# Nanobody variants against the TropA carrier domain

The target was the carrier domain of 3-methylorcinaldehyde synthase TropA from Talaromyces stipitatus. The site was a largely helical surface with adjoining loops, and the binder was a 118-residue nanobody (VHH).

Target sequence: NPKLDVLPKLITILADLVGLEPEEITINSELADIGVDSLMAMEVVTEIERVFSCSVPLDDVADVTTMSQLVRVVESIV

Starting nanobody: QVQLVESGGGLVQPGGSLRLSCAASGFTFDDDLSIWVRQAPGKGPEWIAYILGDRSTQRDDSTKGRFTISRDNAKNTLYLQMTSLKPEDTALYYCARLYDRGFGKLYRGPGTQVTVSS

The site combined hydrophobic residues, including Leu39, Met42 and Leu58, with acidic ones such as Glu49, Asp59 and Asp63. The starting nanobody met them with all three CDRs and part of its framework. Numbering is sequential along each chain and follows no antibody scheme. All structures and outcomes were computed rather than measured, so every effect on binding is a prediction.

## 1. Y50M

The CDR2 change Y50M underperformed the starting design in silico. Tyr50 had rested against the target's Met42, and with methionine there the complex could not be modeled with confidence. A flat, rigid ring may support Met42 better than a flexible chain does.

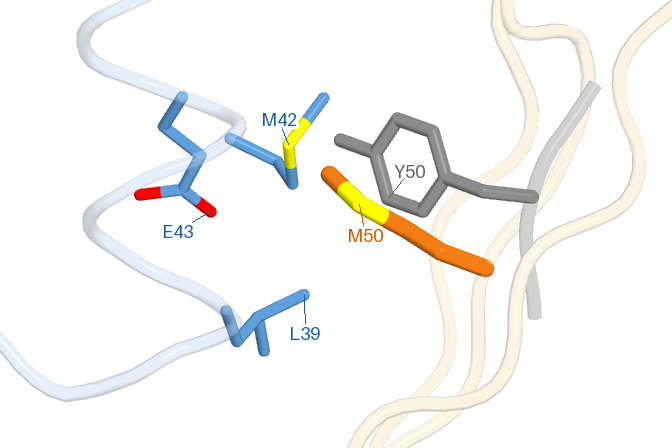
Y50M beside target Leu39, Met42 and Glu43, with the old side chain gray, the new one orange and target residues blue. Here and below, any dashes link polar atoms that lie close in one sampled model; only those that persist from model to model count as bonds in the text.

## 2. T57R

T57R, also in CDR2, was expected to enhance affinity greatly and became the running best. Thr57 had made no consistent contact, whereas the longer arginine reached the target's Thr46, hydrogen bonding to it and lying against it.

Elsewhere, the binder's Arg55 gained a salt bridge to target Glu43, Leu98 met target Ala62, and Gly102 formed a backbone hydrogen bond with target Ser38. The bond from binder Pro45 to target Ser55 was lost. The benefit may therefore have reflected better overall seating as well as arginine's reach.

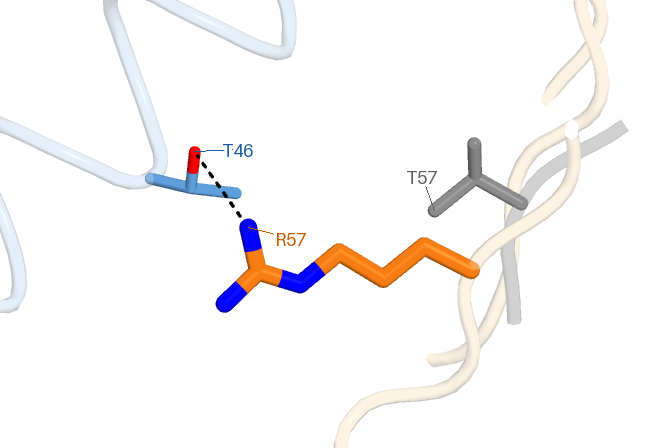
T57R shown with target Thr46.

## 3. I35M

With I35M in CDR1, the candidate underperformed the running best by a wide margin in silico. Ile35 had touched both Met42 and Leu58 of the target, and its replacement left no reliable binding pose. Both side chains are hydrophobic, so isoleucine's compact, branched shape probably mattered.

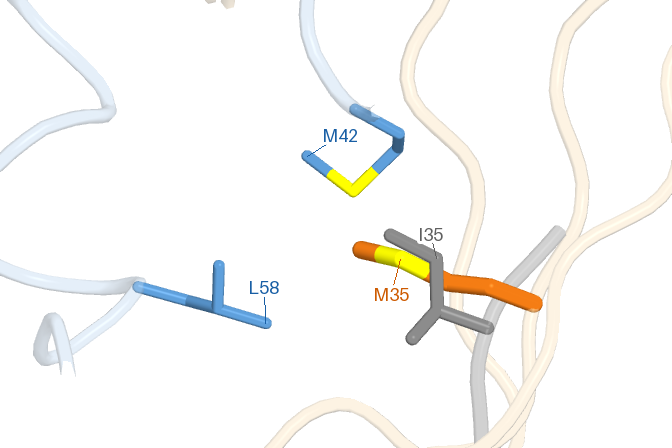
I35M shown with target Met42 and Leu58.

## 4. A96I

Reduced affinity was predicted for A96I, at the base of CDR3. Unlike alanine, isoleucine reached the target's Leu58, and binder Leu106 picked up target Ala62. However, Arg57 lost its hold on target Thr46, and binder Leu98 parted from Ala62. The added bulk appeared to buy local packing at the cost of more useful contacts.

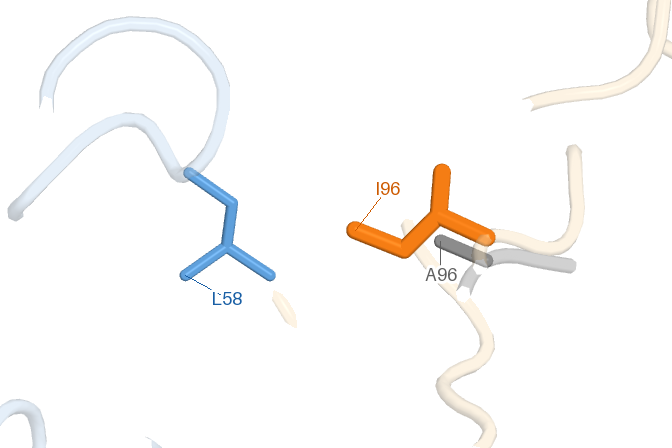
A96I shown with target Leu58.

## 5. L106V

The CDR3 change L106V strongly underperformed in silico. Leu106 had lain against the target's Leu58 and Asp59, while the valine candidate could not be placed reliably. Valine is shorter and branches closer to the backbone, so it may have failed to span that gap.

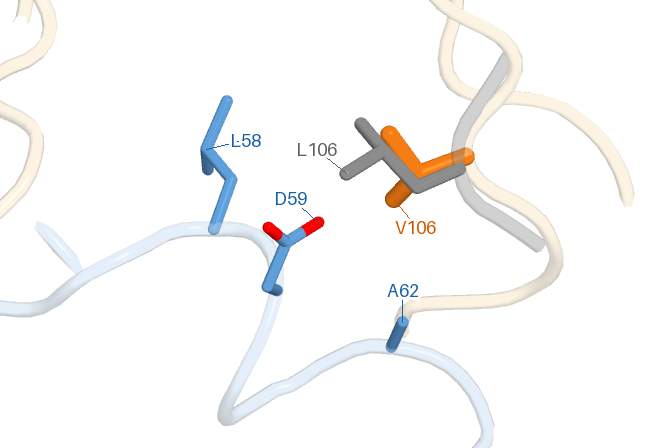
L106V shown with target Leu58, Asp59 and Ala62.

## 6. L106Y

At the same position, L106Y was expected to reduce affinity sharply. Leucine's packing against target Leu58 and Asp59 again gave way to an uncertain pose. With both a smaller and a larger side chain faring badly, the position seemed to require something close to leucine's size and shape.

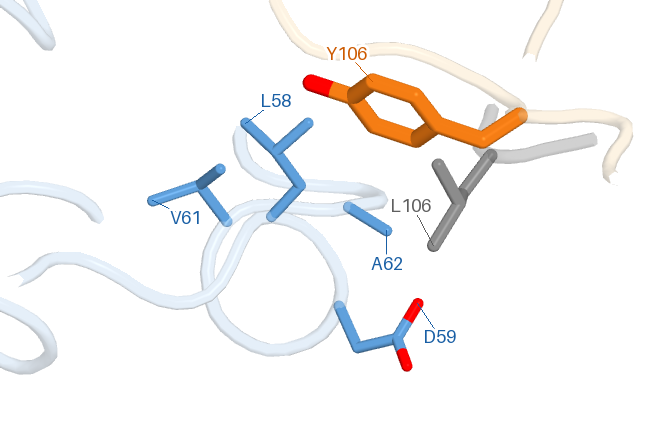
L106Y shown with target Leu58, Asp59, Val61 and Ala62.

## 7. D100Q

D100Q, in CDR3, underperformed the running best in silico. Aspartate and glutamine both hydrogen bonded to the target's Ser38 through their backbone. Removing a negative charge near an acidic target might have seemed helpful, and the unchanged contacts did not explain the decline.

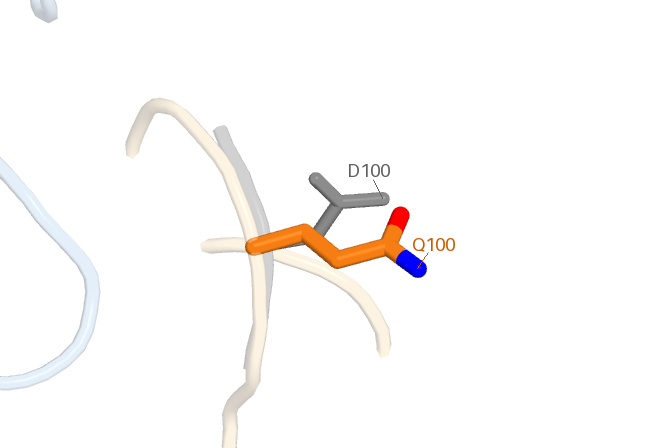
D100Q, with no target residue near enough to be drawn.

## 8. D32Y

A large loss of affinity was predicted for D32Y in CDR1. Asp32 had only grazed the target's Leu39, and tyrosine found no lasting partner. Other binder residues gained packing on target Ser38 and Val45, but the Arg55 salt bridge to target Glu43, the Arg57 hydrogen bond to target Thr46 and the Leu98 contact with target Ala62 disappeared. The damage was probably indirect, arising from a shift in how the nanobody sat.

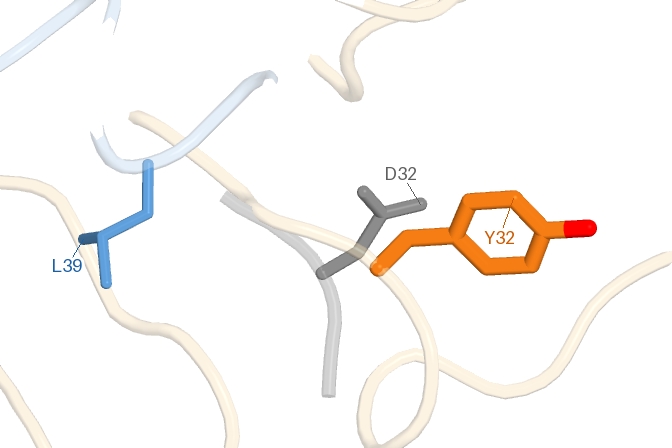
D32Y shown with target Leu39.

## 9. G104N

The candidate carrying G104N in CDR3 underperformed severely in silico. Gly104 had shared a backbone hydrogen bond with the target's Asp63, and asparagine left no dependable model of the complex. Such a close approach of main chains may need the room or the backbone angles that glycine allows.

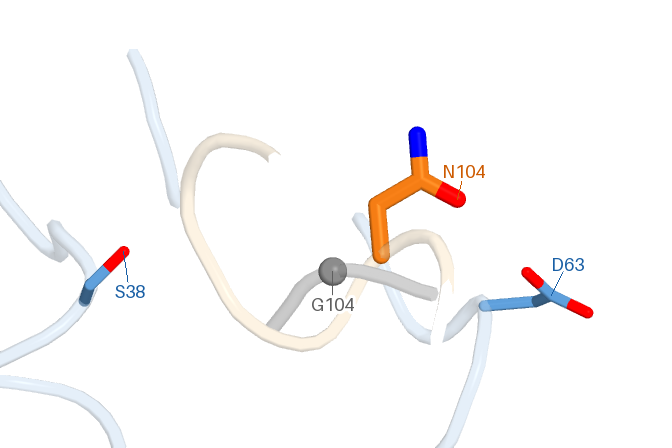
G104N shown with target Ser38 and Asp63.

## 10. G102L

G102L, nearby in CDR3, was expected to reduce affinity substantially. The main chain of Gly102 had bonded to that of target Ser38, whereas the leucine candidate had no trustworthy pose. A bulky side chain plausibly crowded a spot where the loop ran close to the target.

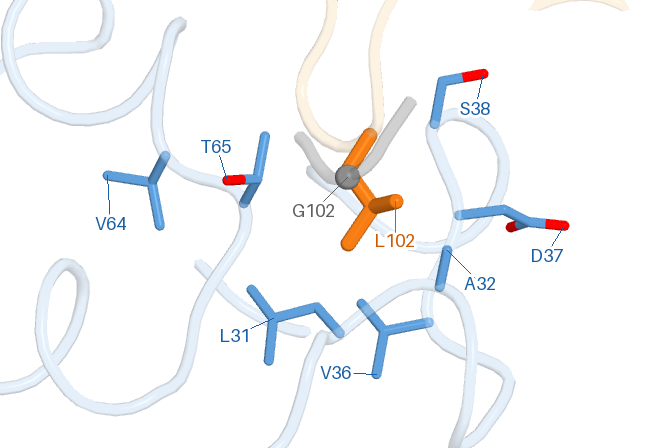
G102L among target Leu31, Ala32, Val36, Asp37, Ser38, Val64 and Thr65.

## 11. F103L

F103L outperformed the running best in silico and was carried forward alongside T57R. In CDR3, Phe103 had occupied a hydrophobic pocket formed by the target's Leu31, Ala41, Val44, Val61, Val64 and Leu70. Leucine kept these contacts except Leu70, and it preserved the backbone hydrogen bond with Val64. No new contact accounted for the gain, although the smaller aliphatic side chain may have fitted with less strain.

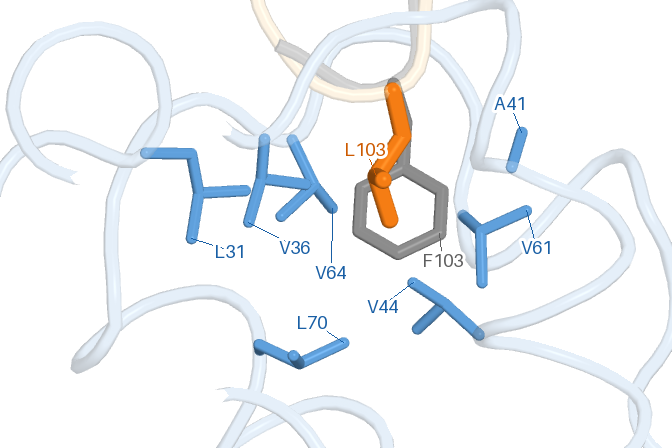
F103L among target Leu31, Val36, Ala41, Val44, Val61, Val64 and Leu70.

## 12. Q58I

Predicted affinity was essentially unchanged by Q58I in CDR2, and the change was not kept. Neither glutamine nor isoleucine engaged the target consistently. Framework Trp47 gained packing against target Glu49, without evident benefit.

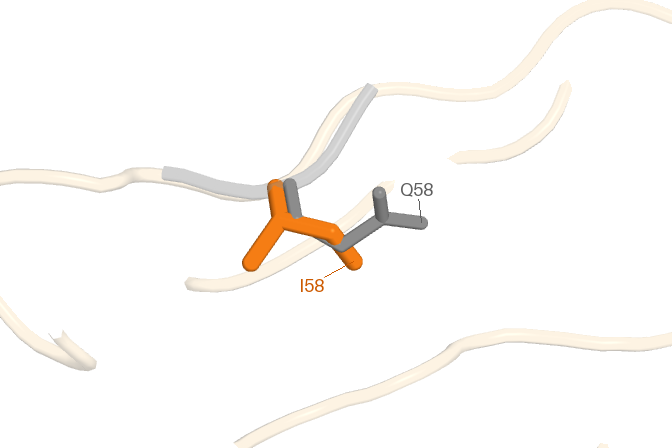
Q58I, with no target residue close enough to appear.

## 13. L98E

L98E, in CDR3, heavily underperformed the running best in silico. Leu98 had covered the target's Ala41 and Ala62, and with glutamate the binding geometry became uncertain. Burying a carboxylate against nonpolar residues is costly, and the acidic surroundings probably added repulsion.

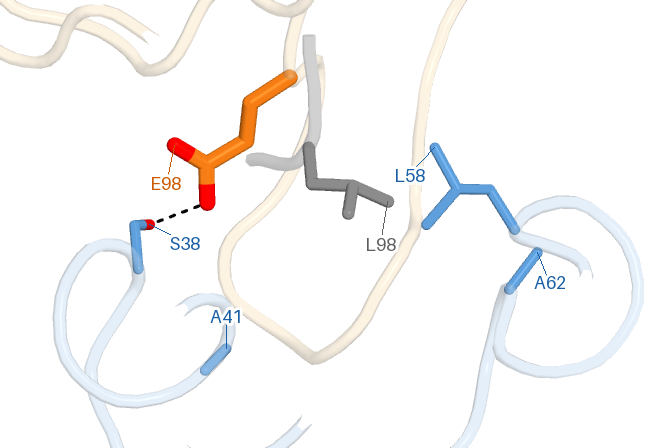
L98E shown with target Ser38, Ala41, Leu58 and Ala62.

## 14. L103T

A steep drop in affinity was expected from L103T. Leu103 had filled the target pocket lined by Leu31, Ala41, Val44, Val61 and Val64, but threonine yielded no convincing complex. Since phenylalanine and leucine had both been accommodated, threonine was likely too small and too polar.

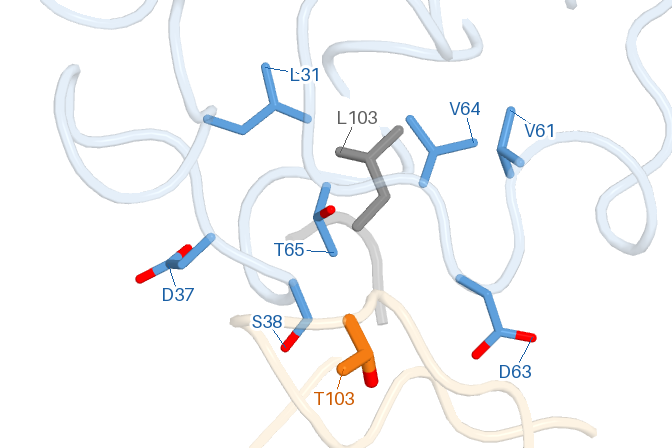
L103T laid onto the earlier design's pose, with target Leu31, Asp37, Ser38, Val61, Asp63, Val64 and Thr65.

## 15. D100H

D100H performed on a par with the running best in silico and was not adopted. Histidine retained the backbone hydrogen bond to target Ser38. As with glutamine, removing the negative charge was not enough to help.

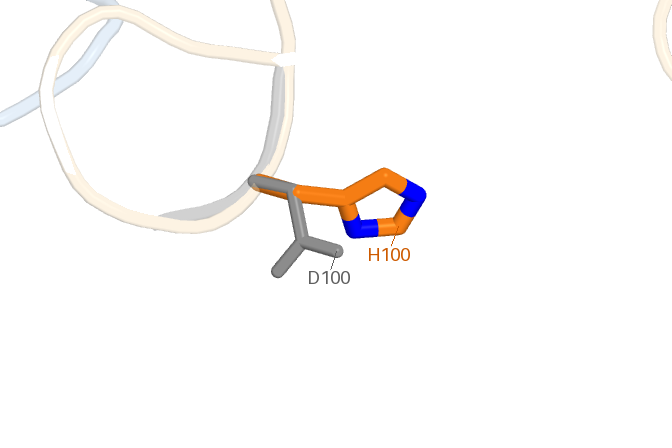
D100H, with no target residue within drawing distance.

## 16. D100G

D100G was expected to enhance affinity, and it joined T57R/F103L in the running best. The backbone bond to target Ser38 persisted, and the neighboring binder residue Arg101 gained contact with target Thr65. Because neither glutamine nor histidine had helped, glycine's flexibility was a likelier cause than loss of charge, perhaps letting CDR3 settle more comfortably.

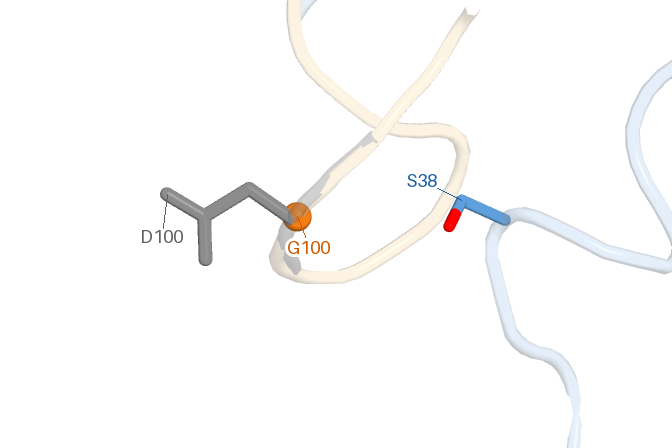
D100G shown with target Ser38.

## 17. G104M

In silico, G104M greatly underperformed the running best. Methionine packed against the target's Ala41, Met42, Val45, Leu58 and Val61, and the backbone bond at this position moved from target Asp63 to Val61. Binder Val37 and Pro45 also gained contacts, but Ile35 lost target Leu58, and Leu98 exchanged target Ala41 and Ala62 for Ser38.

Methionine seemed to claim surface that other binder residues had used, rearranging the interface. Together with the asparagine result, this suggested that the original arrangement left no room for a side chain here.

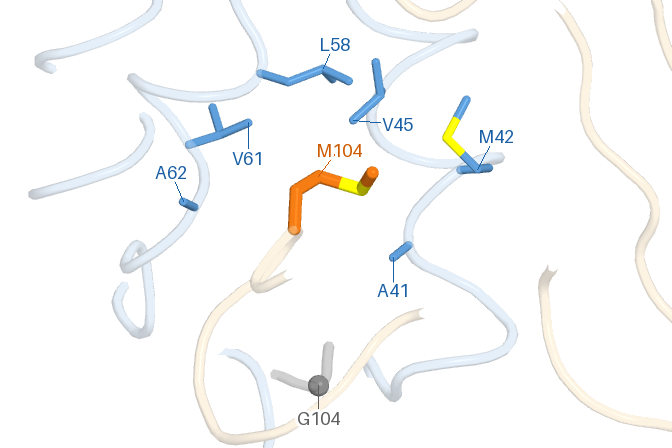
G104M with the old binder laid onto the new pose, beside target Ala41, Met42, Val45, Leu58, Val61 and Ala62.

## 18. R101P

The CDR3 change R101P left predicted affinity about level, so the running best stood. Arg101 had formed a salt bridge with target Glu30 and leaned on Thr65, while proline merely brushed target Val64 and Thr65. Either the salt bridge contributed little, or a stiffer loop may have offset its loss.

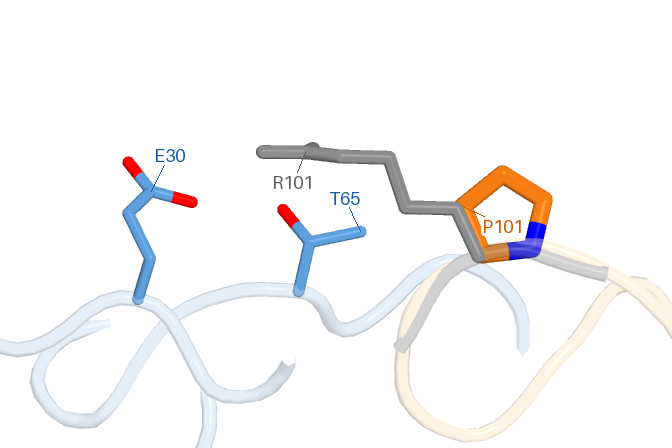
R101P shown with target Glu30 and Thr65.

## The best design and what the target favors

The best design overall carried T57R/D100G/F103L. It far outperformed the starting nanobody in silico, and its interface was modeled with confidence.

Final nanobody: QVQLVESGGGLVQPGGSLRLSCAASGFTFDDDLSIWVRQAPGKGPEWIAYILGDRSRQRDDSTKGRFTISRDNAKNTLYLQMTSLKPEDTALYYCARLYGRGLGKLYRGPGTQVTVSS

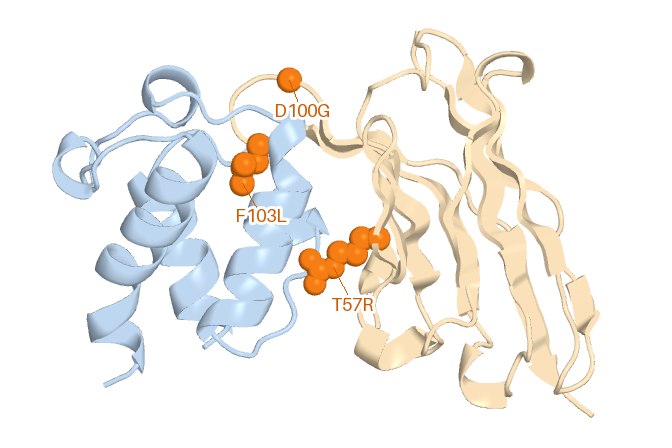
The whole final complex, with the target pale blue, the binder pale orange and side chains that differ from the start as orange spheres.

The predictions favored a CDR3 that combined close backbone contact with well-fitted hydrophobic side chains. Glycines at binder positions 100, 102 and 104 hydrogen bonded to target Ser38 or Asp63. Leucine was preferred at 103 for the pocket around target Leu31, Val61 and Val64, at 98 against target Ala41 and Ala62, and at 106 against target Leu58 and Asp59.

Outside CDR3, the models favored branched Ile35 and aromatic Tyr50 around the target's Met42, and the long, polar Arg57 reaching target Thr46. Binder Leu33 and Trp47 also met Met42, while Arg59 and Lys105 paired with target Glu49 and Asp63, although these binder positions were never varied. Positions 58 and 101 tolerated the changes tried.

The predictions argued against side chains at binder positions 102 and 104, polar or charged replacements at 98 and 103, resizing Leu106, and added bulk at 32 or 96. Extra hydrophobic contact was not favored when it displaced interactions already in place.